# A nanobody against an Oceanospirillales DUF4258 domain-containing protein

Target sequence: MAIELPKFKAHEVRAEIKRIADSSTHFVEFLDHALDRMEQRGVTTRQVLRVLRDGDQEGNAEWCTDKERGWRCRLSRITAGEKITVIAKLVERKNSTCLVVTTWEG

Starting nanobody (VHH): EVQLVESGGGVVQPGGSLRLSCAASGFTFSRYNMAWYRQAAGIERELIASILPGGIPDYVDSVKGRFTISRDNSENTMYLQMNSLRAEDTGLYYCARIQLYRGLYIYWGQGTLVTVSS

Modelled complex:
């Protein structure tokens, strides 16, 4: 089994996340756990997208190979005194770059 | 089993309007990204509008201001309101469910034909 190298370097990941969240939202997927917490806490899809667009990256993007290869990234933004941190994974599928919201913290 | 059934296509004059519907079944509709694609003769299907869980829309530039995508989660139905139609909007319009995690899978409907002619 061949190991595929990432399309993007670590320092390019943040900009790609913003690009997708700005203009390619059909390539943004929210996992069930993320959606469940959003409903429980009254956090909207719009708020999460705002973190993906304008949030600050916490730490380095991490290349993950365990389940699905991709860059895992933590992004956070403070709104009205509340910090929301989004955990997202940038994955490559069939020449398309996709963004999976795996969970979030608030 | 995922099923997507489009309706509402037809023949209209330039400047006219049509409303497309996509009835969905076989999955938890409210949790998925849904989209409209269109295909003109001789070219690949192109995304024209998408809508996230929570109802956030996105549009390609060529349809912004003319088309409105919406969803009704209680009816498991997605809509595309098309106004100010142009000849270049002619094509087969497909409802799509986009699944990204663990592989890119697009589940397609059968398509509904829209013809814009004078």
């Amino acid at each position: 089994m061949a190991i595929e190298l990432p399309k993007f370097k670590a320092h390019e990941v943040r900009a790609e996340i913003k690009r997708i969240a700005d203009s390619s939202t059909h390539f943004v997927e929210f996992l069930d756990h993320a959606l469940d917490r959003m409903e429980q806490r009254g956090v909207t899809t719009r708020q999460v997208l705002r973190v993906l667009r304008d949030g600050d990256q916490e730490g380095n993007a991490e290349w993950c190979t365990d389940k699905e290869r991709g860059w895992r990234c933590r992004l956070s933004r403070i709104t009205a005194g509340e910090k929301i941190t989004v955990i997202a994974k940038l994955v490559e599928r069939k020449n398309s770059t996709c963004l999976v919201v795996t969970t979030w913290e608030g | 089993e995922v099923q997507l059934v489009e309706s509402g296509g037809g023949v209209v004059q330039p400047g006219g309007s049509l409303r497309l519907s996509c009835a969905a079944s076989g999955f938890t509709f409210s949790r998925y990204n849904m989209a409209w694609y269109r295909q003109a003769a001789g070219i690949e299907r192109e995304l024209i509008a998408s809508i996230l869980p929570g109802g956030i829309p996105d549009y390609v530039d060529s349809v912004k201001g003319r088309f409105t995508i919406s969803r009704d989660n209680s009816e498991n139905t997605m809509y595309l309101q098309m106004n100010s139609l142009r000849a270049e909007d002619t094509g087969l319009y497909y409802c799509a469910r986009i699944q990204l995690y663990r592989g890119l899978y697009i589940y397609w409907g059968q398509g509904t034909l829209v013809t814009v002619s004078s």

The site combined a target strand, V28 to F30, with neighboring loops and helices. In CDR1, R31 formed salt bridges with the target's acidic helix at D32, D36 and E39, while N33 hydrogen-bonded to the target backbone at H26 and V28. CDR2 residues L52, P53 and I56 gathered around target T45. In CDR3, L100 and Y101 made backbone hydrogen bonds to target E29.

All structures and effects described here came from computational prediction rather than measurement, and real binding may differ. Residues are numbered sequentially along each chain, without an antibody numbering scheme. Each round began from the parent sequence, the best design up to that point.

## The acidic helix and the CDR2 edge

Round 1 made R31Y/I56L and ranked far worse, with no reliable placement on the target. Tyrosine could not supply the charge that R31 had offered target D32, D36 and E39, a plausible cause, although leucine also changed the shape presented to target T45 and R46.

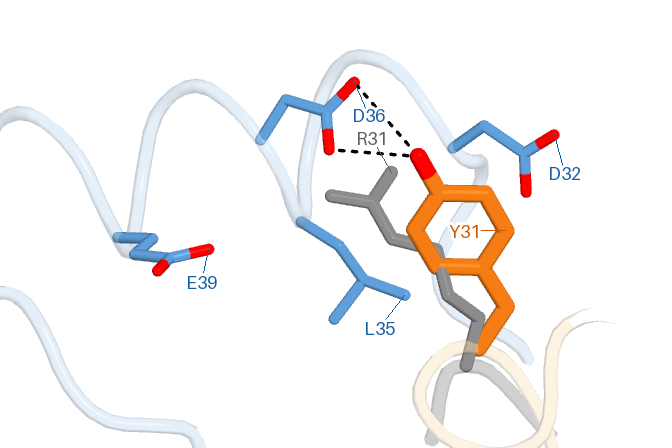
R31Y beside target D32, L35, D36 and E39, with the old side chain gray, the new one orange and target residues blue. The close-ups each come from a single predicted structure, whose polar contacts are dashed; the description keeps to bonds found in a majority of the models.

In round 2, G55D/I56V was computed to be favorable and became the parent sequence. The smaller valine still rested against target T45 and R46, and binder P53 gained contact with target L35. Position 55 had no stable partner before or after, so the contacts did not reveal which edit mattered.

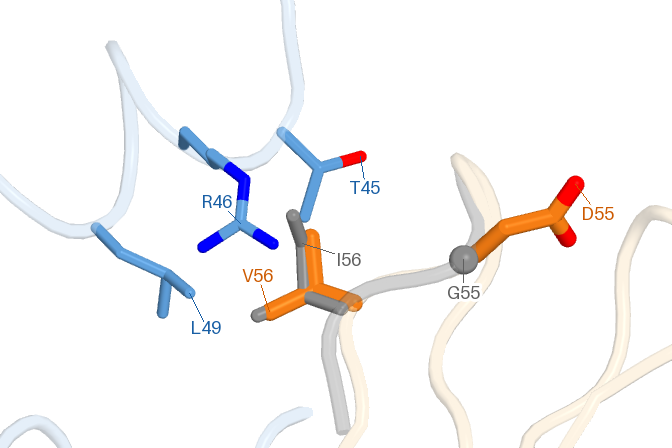
I56V and G55D, shown with target T45, R46 and L49.

Round 3 added D58N/Q99R, which ranked higher and was carried forward. Position 58 traded a hydrogen bond to target T25 for one to the backbone of target S23, while R99 only grazed target E29. Both edits made the binder more positive, which may have suited the acidic side of the site, but neither was tested alone.

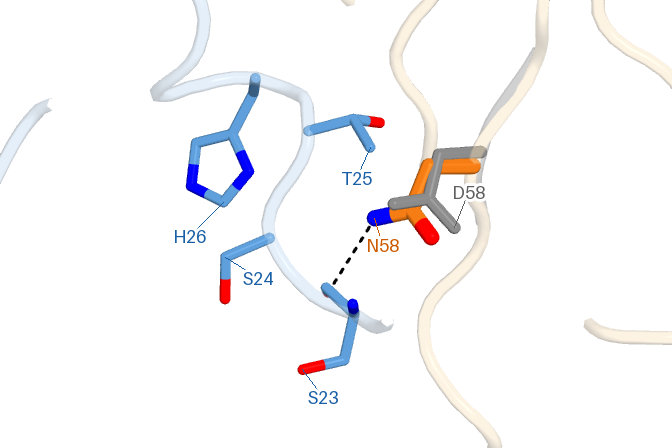
D58N beside target S23, S24, T25 and H26.

## The central strand and its flanks

With R31G/L100H in round 4, the design ranked far lower and had no dependable pose. Glycine removed the side chain that had paired with target D32 and D36. Histidine put a polar ring where leucine had nestled among target F27, V28, E29 and C98. Either change could have been responsible.

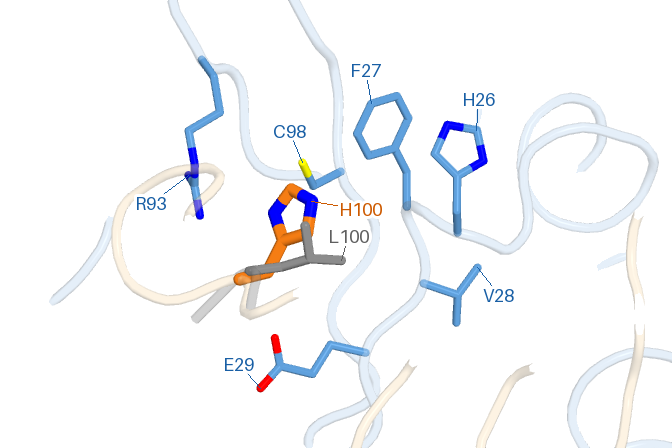
L100H laid onto the parent's pose, near target F27, V28, E29 and C98.

Round 5, N33K/V56I/R102E, left the ranking about the same and was not kept. Lysine preserved the hydrogen bonds to the target backbone at H26 and V28 and added a salt bridge to target E29. Glutamate removed a positive charge from beside target K67. Any gains may have been offset in CDR2, where L52 lost target T25, V28 and T45, and I56 touched only target L49.

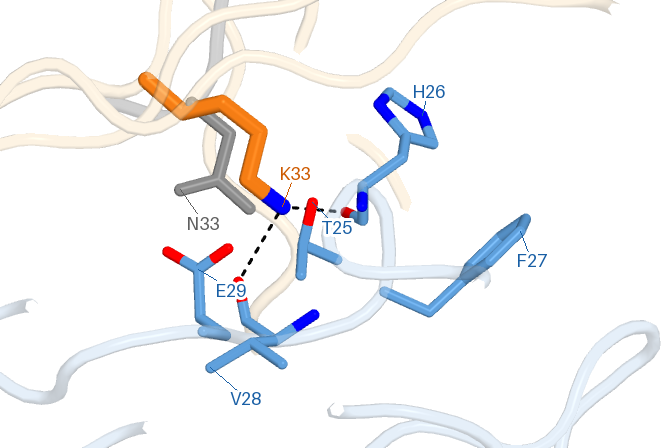
N33K beside the target segment from T25 to E29.

The L100F/Y101F pair in round 6 was computed to be roughly neutral, and the parent sequence stayed. F100 kept leucine's contacts and spread onto target R93, L99 and V100, yet the wider footprint brought no evident benefit. F101 retained the backbone bond to target E29 and the contact with target L31, suggesting that the tyrosine hydroxyl was dispensable.

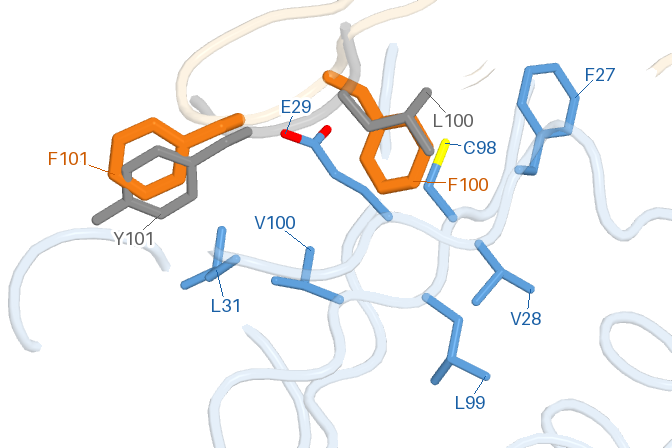
L100F and Y101F among target F27, E29, L31, C98 and V100.

Round 7 introduced L52F/L104W, and the modelled interaction became much weaker. F52 reached target F30 and W104 met target F27, but binder N33 and S50 both lost contacts with target H26, and N58 lost its bond to target S23. The larger rings may have shifted the binder away from its fit around H26.

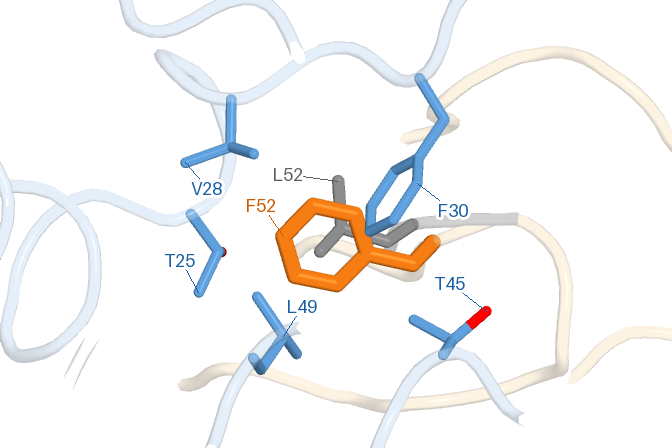
L52F among target T25, V28, F30, T45 and L49.

Round 8 combined R31V/N58L/L100Y and ranked far worse, yielding no trustworthy complex. Valine could not reproduce the salt bridges to target D32 and D36, and leucine lacked the amide of N58, which had bonded to target S23. Since phenylalanine had been accommodated at binder position 100, an aromatic ring alone seemed a less likely cause than the added hydroxyl or the lost polar contacts.

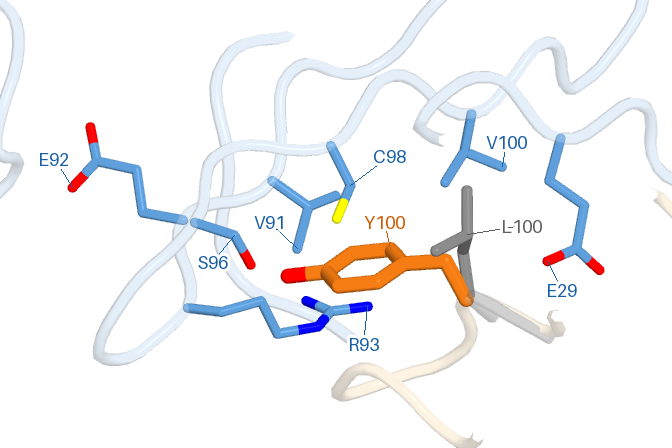
L100Y laid onto the parent's pose, near target E29, R93, S96, C98 and V100.

## Between the helices and along the strand

P53H/G103K, in round 9, was expected to hurt greatly. Histidine lay against target F30 and L35 and hydrogen-bonded to target T45, but proline's backbone bond to that residue was gone. Binder L52 and L100 both lost target V28, and K103 found no stable partner. Replacing a rigid proline and a flexible glycine may have disturbed the shapes of both loops.

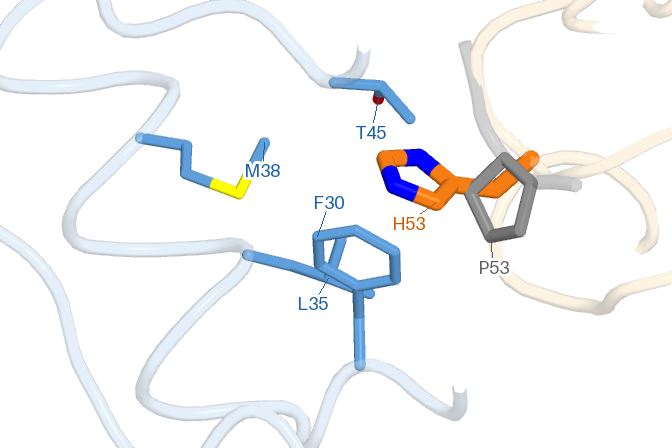
P53H among target F30, L35, M38 and T45.

Round 10 made R31M/N33P/L100K, which was computed to be strongly unfavorable and left the binder's position unresolved. Methionine offered length but no charge to the acidic helix. Proline could not donate asparagine's hydrogen bonds to target H26 and V28, and lysine brought a charge to the nonpolar patch at target F27 and C98. The individual costs could not be separated.

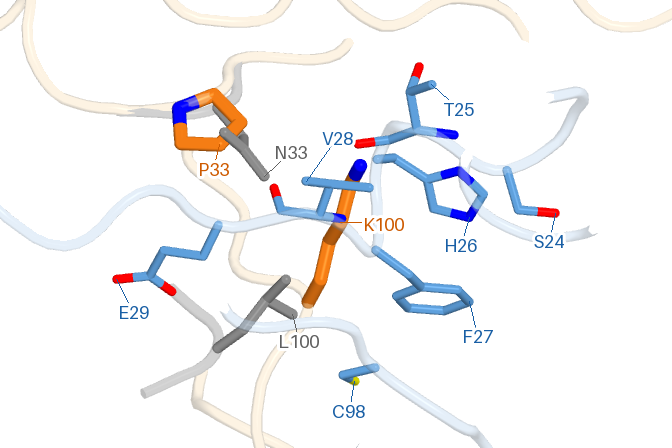
L100K and N33P laid onto the parent's pose, beside target S24 to E29 and C98.

In round 11, P53Y/G103D ranked far lower. Tyrosine kept the backbone bond to target T45, touched target L35 and M38, and hydrogen-bonded to target E39. Its neighbor L52, however, lost target V28 and T45, while D103 gave up glycine's faint contacts with target E68 and R93. With both charges now tried at 103, bulk or backbone geometry at either edited position seemed the likelier explanation.

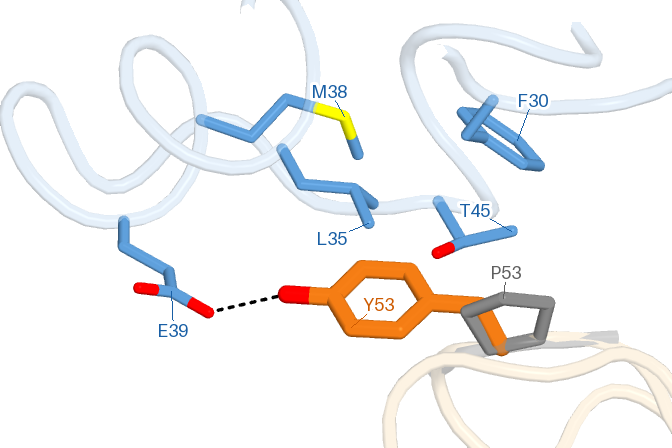
P53Y among target F30, L35, M38, E39 and T45.

Round 12 brought R31E/L100W/L104V and ranked far worse, with no credible docking. Glutamate would be expected to repel target D32 and D36, which arginine had attracted, and tryptophan may have crowded the strand. L104 had only brushed target R93, making that edit the least obvious suspect.

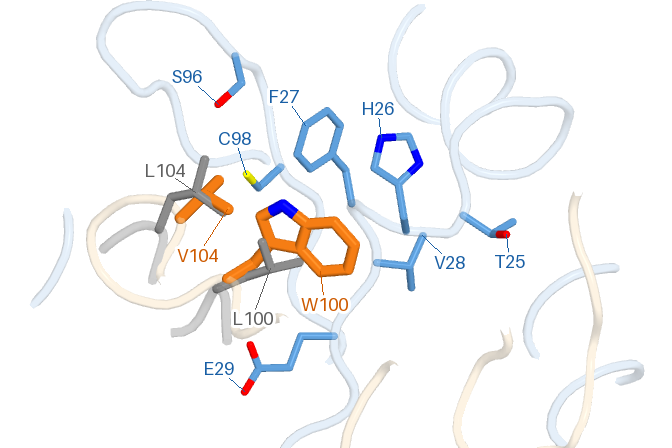
L100W and L104V laid onto the parent's pose, with target T25 to E29, S96 and C98.

## The CDR3 rim and the neighboring loops

With V56L/Y101R in round 13, the modelled interaction got weaker. Leucine kept valine's contacts with target T45, R46 and L49. Arginine lay against target E29 and L31 but lost the backbone hydrogen bond to E29. That pointed toward position 101, although binder S50, L52 and N58 also lost contacts.

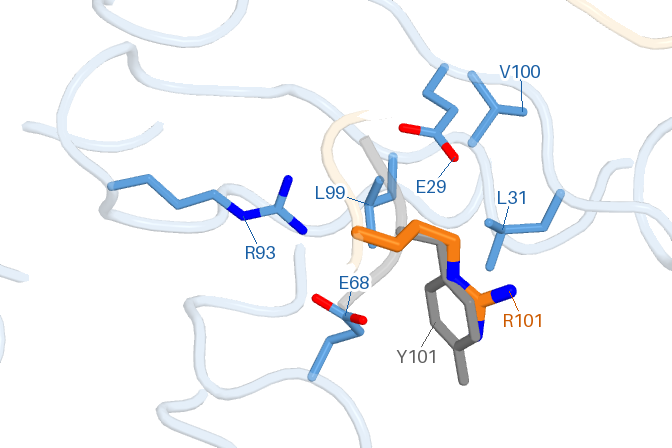
Y101R near target E29, L31, E68, R93 and V100.

Round 14, N58D/L100I/Y101G, was computed to be unfavorable. Isoleucine preserved leucine's contacts, and D58 bonded to target T25 again. Glycine kept the backbone bond to target E29 but had no side chain to cover target L31, and binder R102 lost its bond to target E68. The missing ring was a plausible cost, as was reversing D58N.

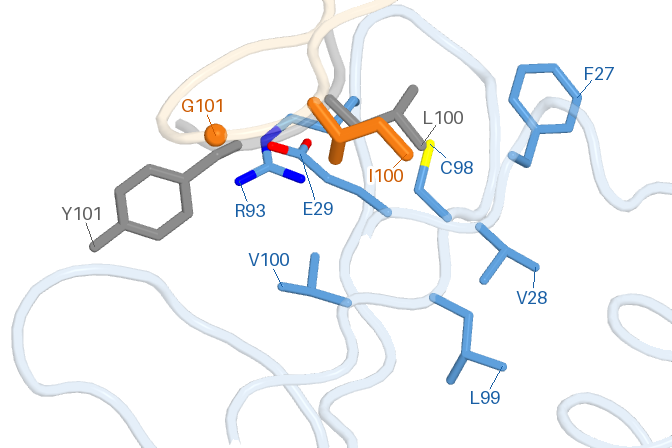
L100I and Y101G with target F27, V28, E29, R93 and C98.

Round 15 made V56I/R102E/L104G, which ranked better and became the parent sequence. E102 kept the backbone bond to target E68 while removing the like-charge pairing with target K67. I56 rested on target T45 and R46, binder P53 gained target F30 and L35, and G104 made no lasting contact. Charge relief may have contributed, but V56I/R102E had been neutral alongside N33K, so the gain apparently also depended on adding L104G or retaining N33.

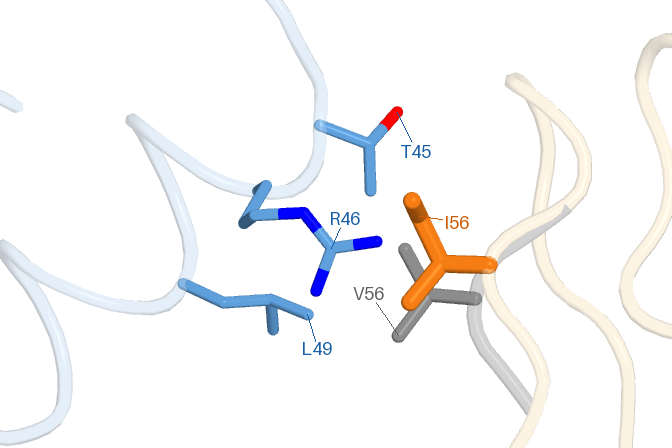
V56I beside target T45, R46 and L49.

In round 16, R31I/N33W ranked far lower and could not be placed with confidence. Isoleucine had no way to pair with target D32, D36 and E39. Tryptophan put a bulky ring where a small amide had bonded to the backbone of target H26 and V28, so both CDR1 anchors may have been disrupted.

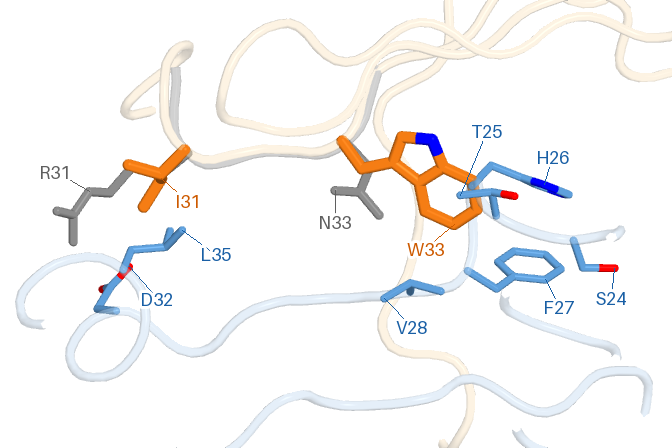
R31I and N33W laid onto the parent's pose, near target H26, V28, D32 and L35.

Round 17 tried L52I/I56T/E102D and was expected to hurt. Isoleucine, which branches closer to the backbone than leucine, kept target T25 but lost target T45 and L49. T56 touched target L49 in place of T45 and R46. Because D102 preserved both the charge and the backbone bond to target E68, looser CDR2 packing was the likelier cause.

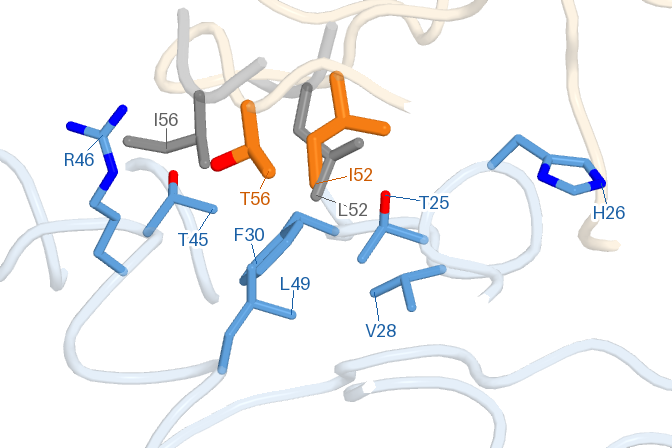
L52I and I56T with target T25, F30, T45, R46 and L49.

N33F/Y101N/I106V, in round 18, ranked far worse and gave no settled arrangement. Phenylalanine's side chain could not hydrogen-bond to target H26 or V28. Y101N removed the ring that had covered target L31, E68 and V100, and I106V shortened a side chain touching target F27. Any of these might have contributed.

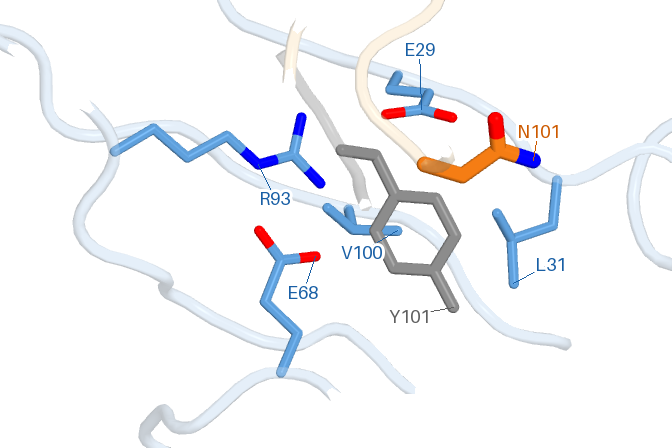
Y101N near target E29, L31, E68, R93 and V100.

## The whole interface

The best design came from round 15 and ranked far better than the start. It carried G55D/D58N/Q99R/R102E/L104G, with position 56 restored to isoleucine.

Final sequence: EVQLVESGGGVVQPGGSLRLSCAASGFTFSRYNMAWYRQAAGIERELIASILPGDIPNYVDSVKGRFTISRDNSENTMYLQMNSLRAEDTGLYYCARIRLYEGGYIYWGQGTLVTVSS

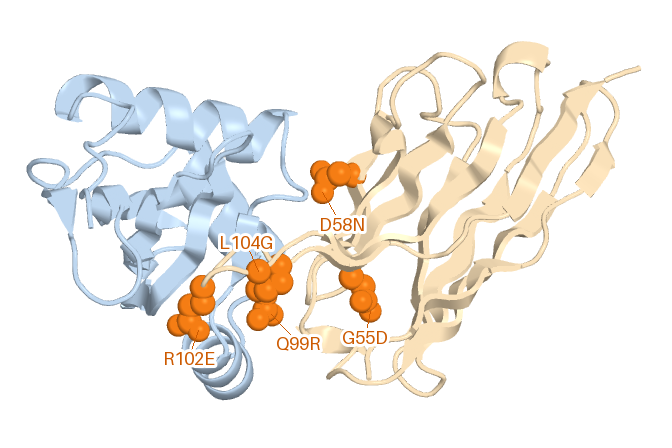
The final complex, with the target pale blue, the binder pale orange and side chains that differ from the start as orange spheres.

In CDR1, the predictions favored arginine at 31, facing target D32, D36 and E39. Every design that replaced it lost a reliable pose, though each carried other edits too. Position 33 appeared to need a hydrogen-bond donor that fitted against the target backbone at H26 and V28. Asparagine served and lysine was tolerated, whereas designs with proline or aromatic rings there ranked far lower.

In CDR2, the favored arrangement was leucine at 52, proline at 53 and isoleucine or valine at 56, clustered around target T45. In CDR3, it was leucine or phenylalanine at 100 and tyrosine or phenylalanine at 101, with their backbone bonds to target E29 intact, and glycine at 103. Glutamate at 102 and glycine at 104 were favored as part of a combination.

The predictions argued against large rings at binder positions 52 and 53, even when these added contacts, and against charged or strongly polar replacements at 100 and 101. No edit was tested alone, so these preferences remained inferences. The computed gains came from keeping the central contacts and adjusting charge and size around the rim.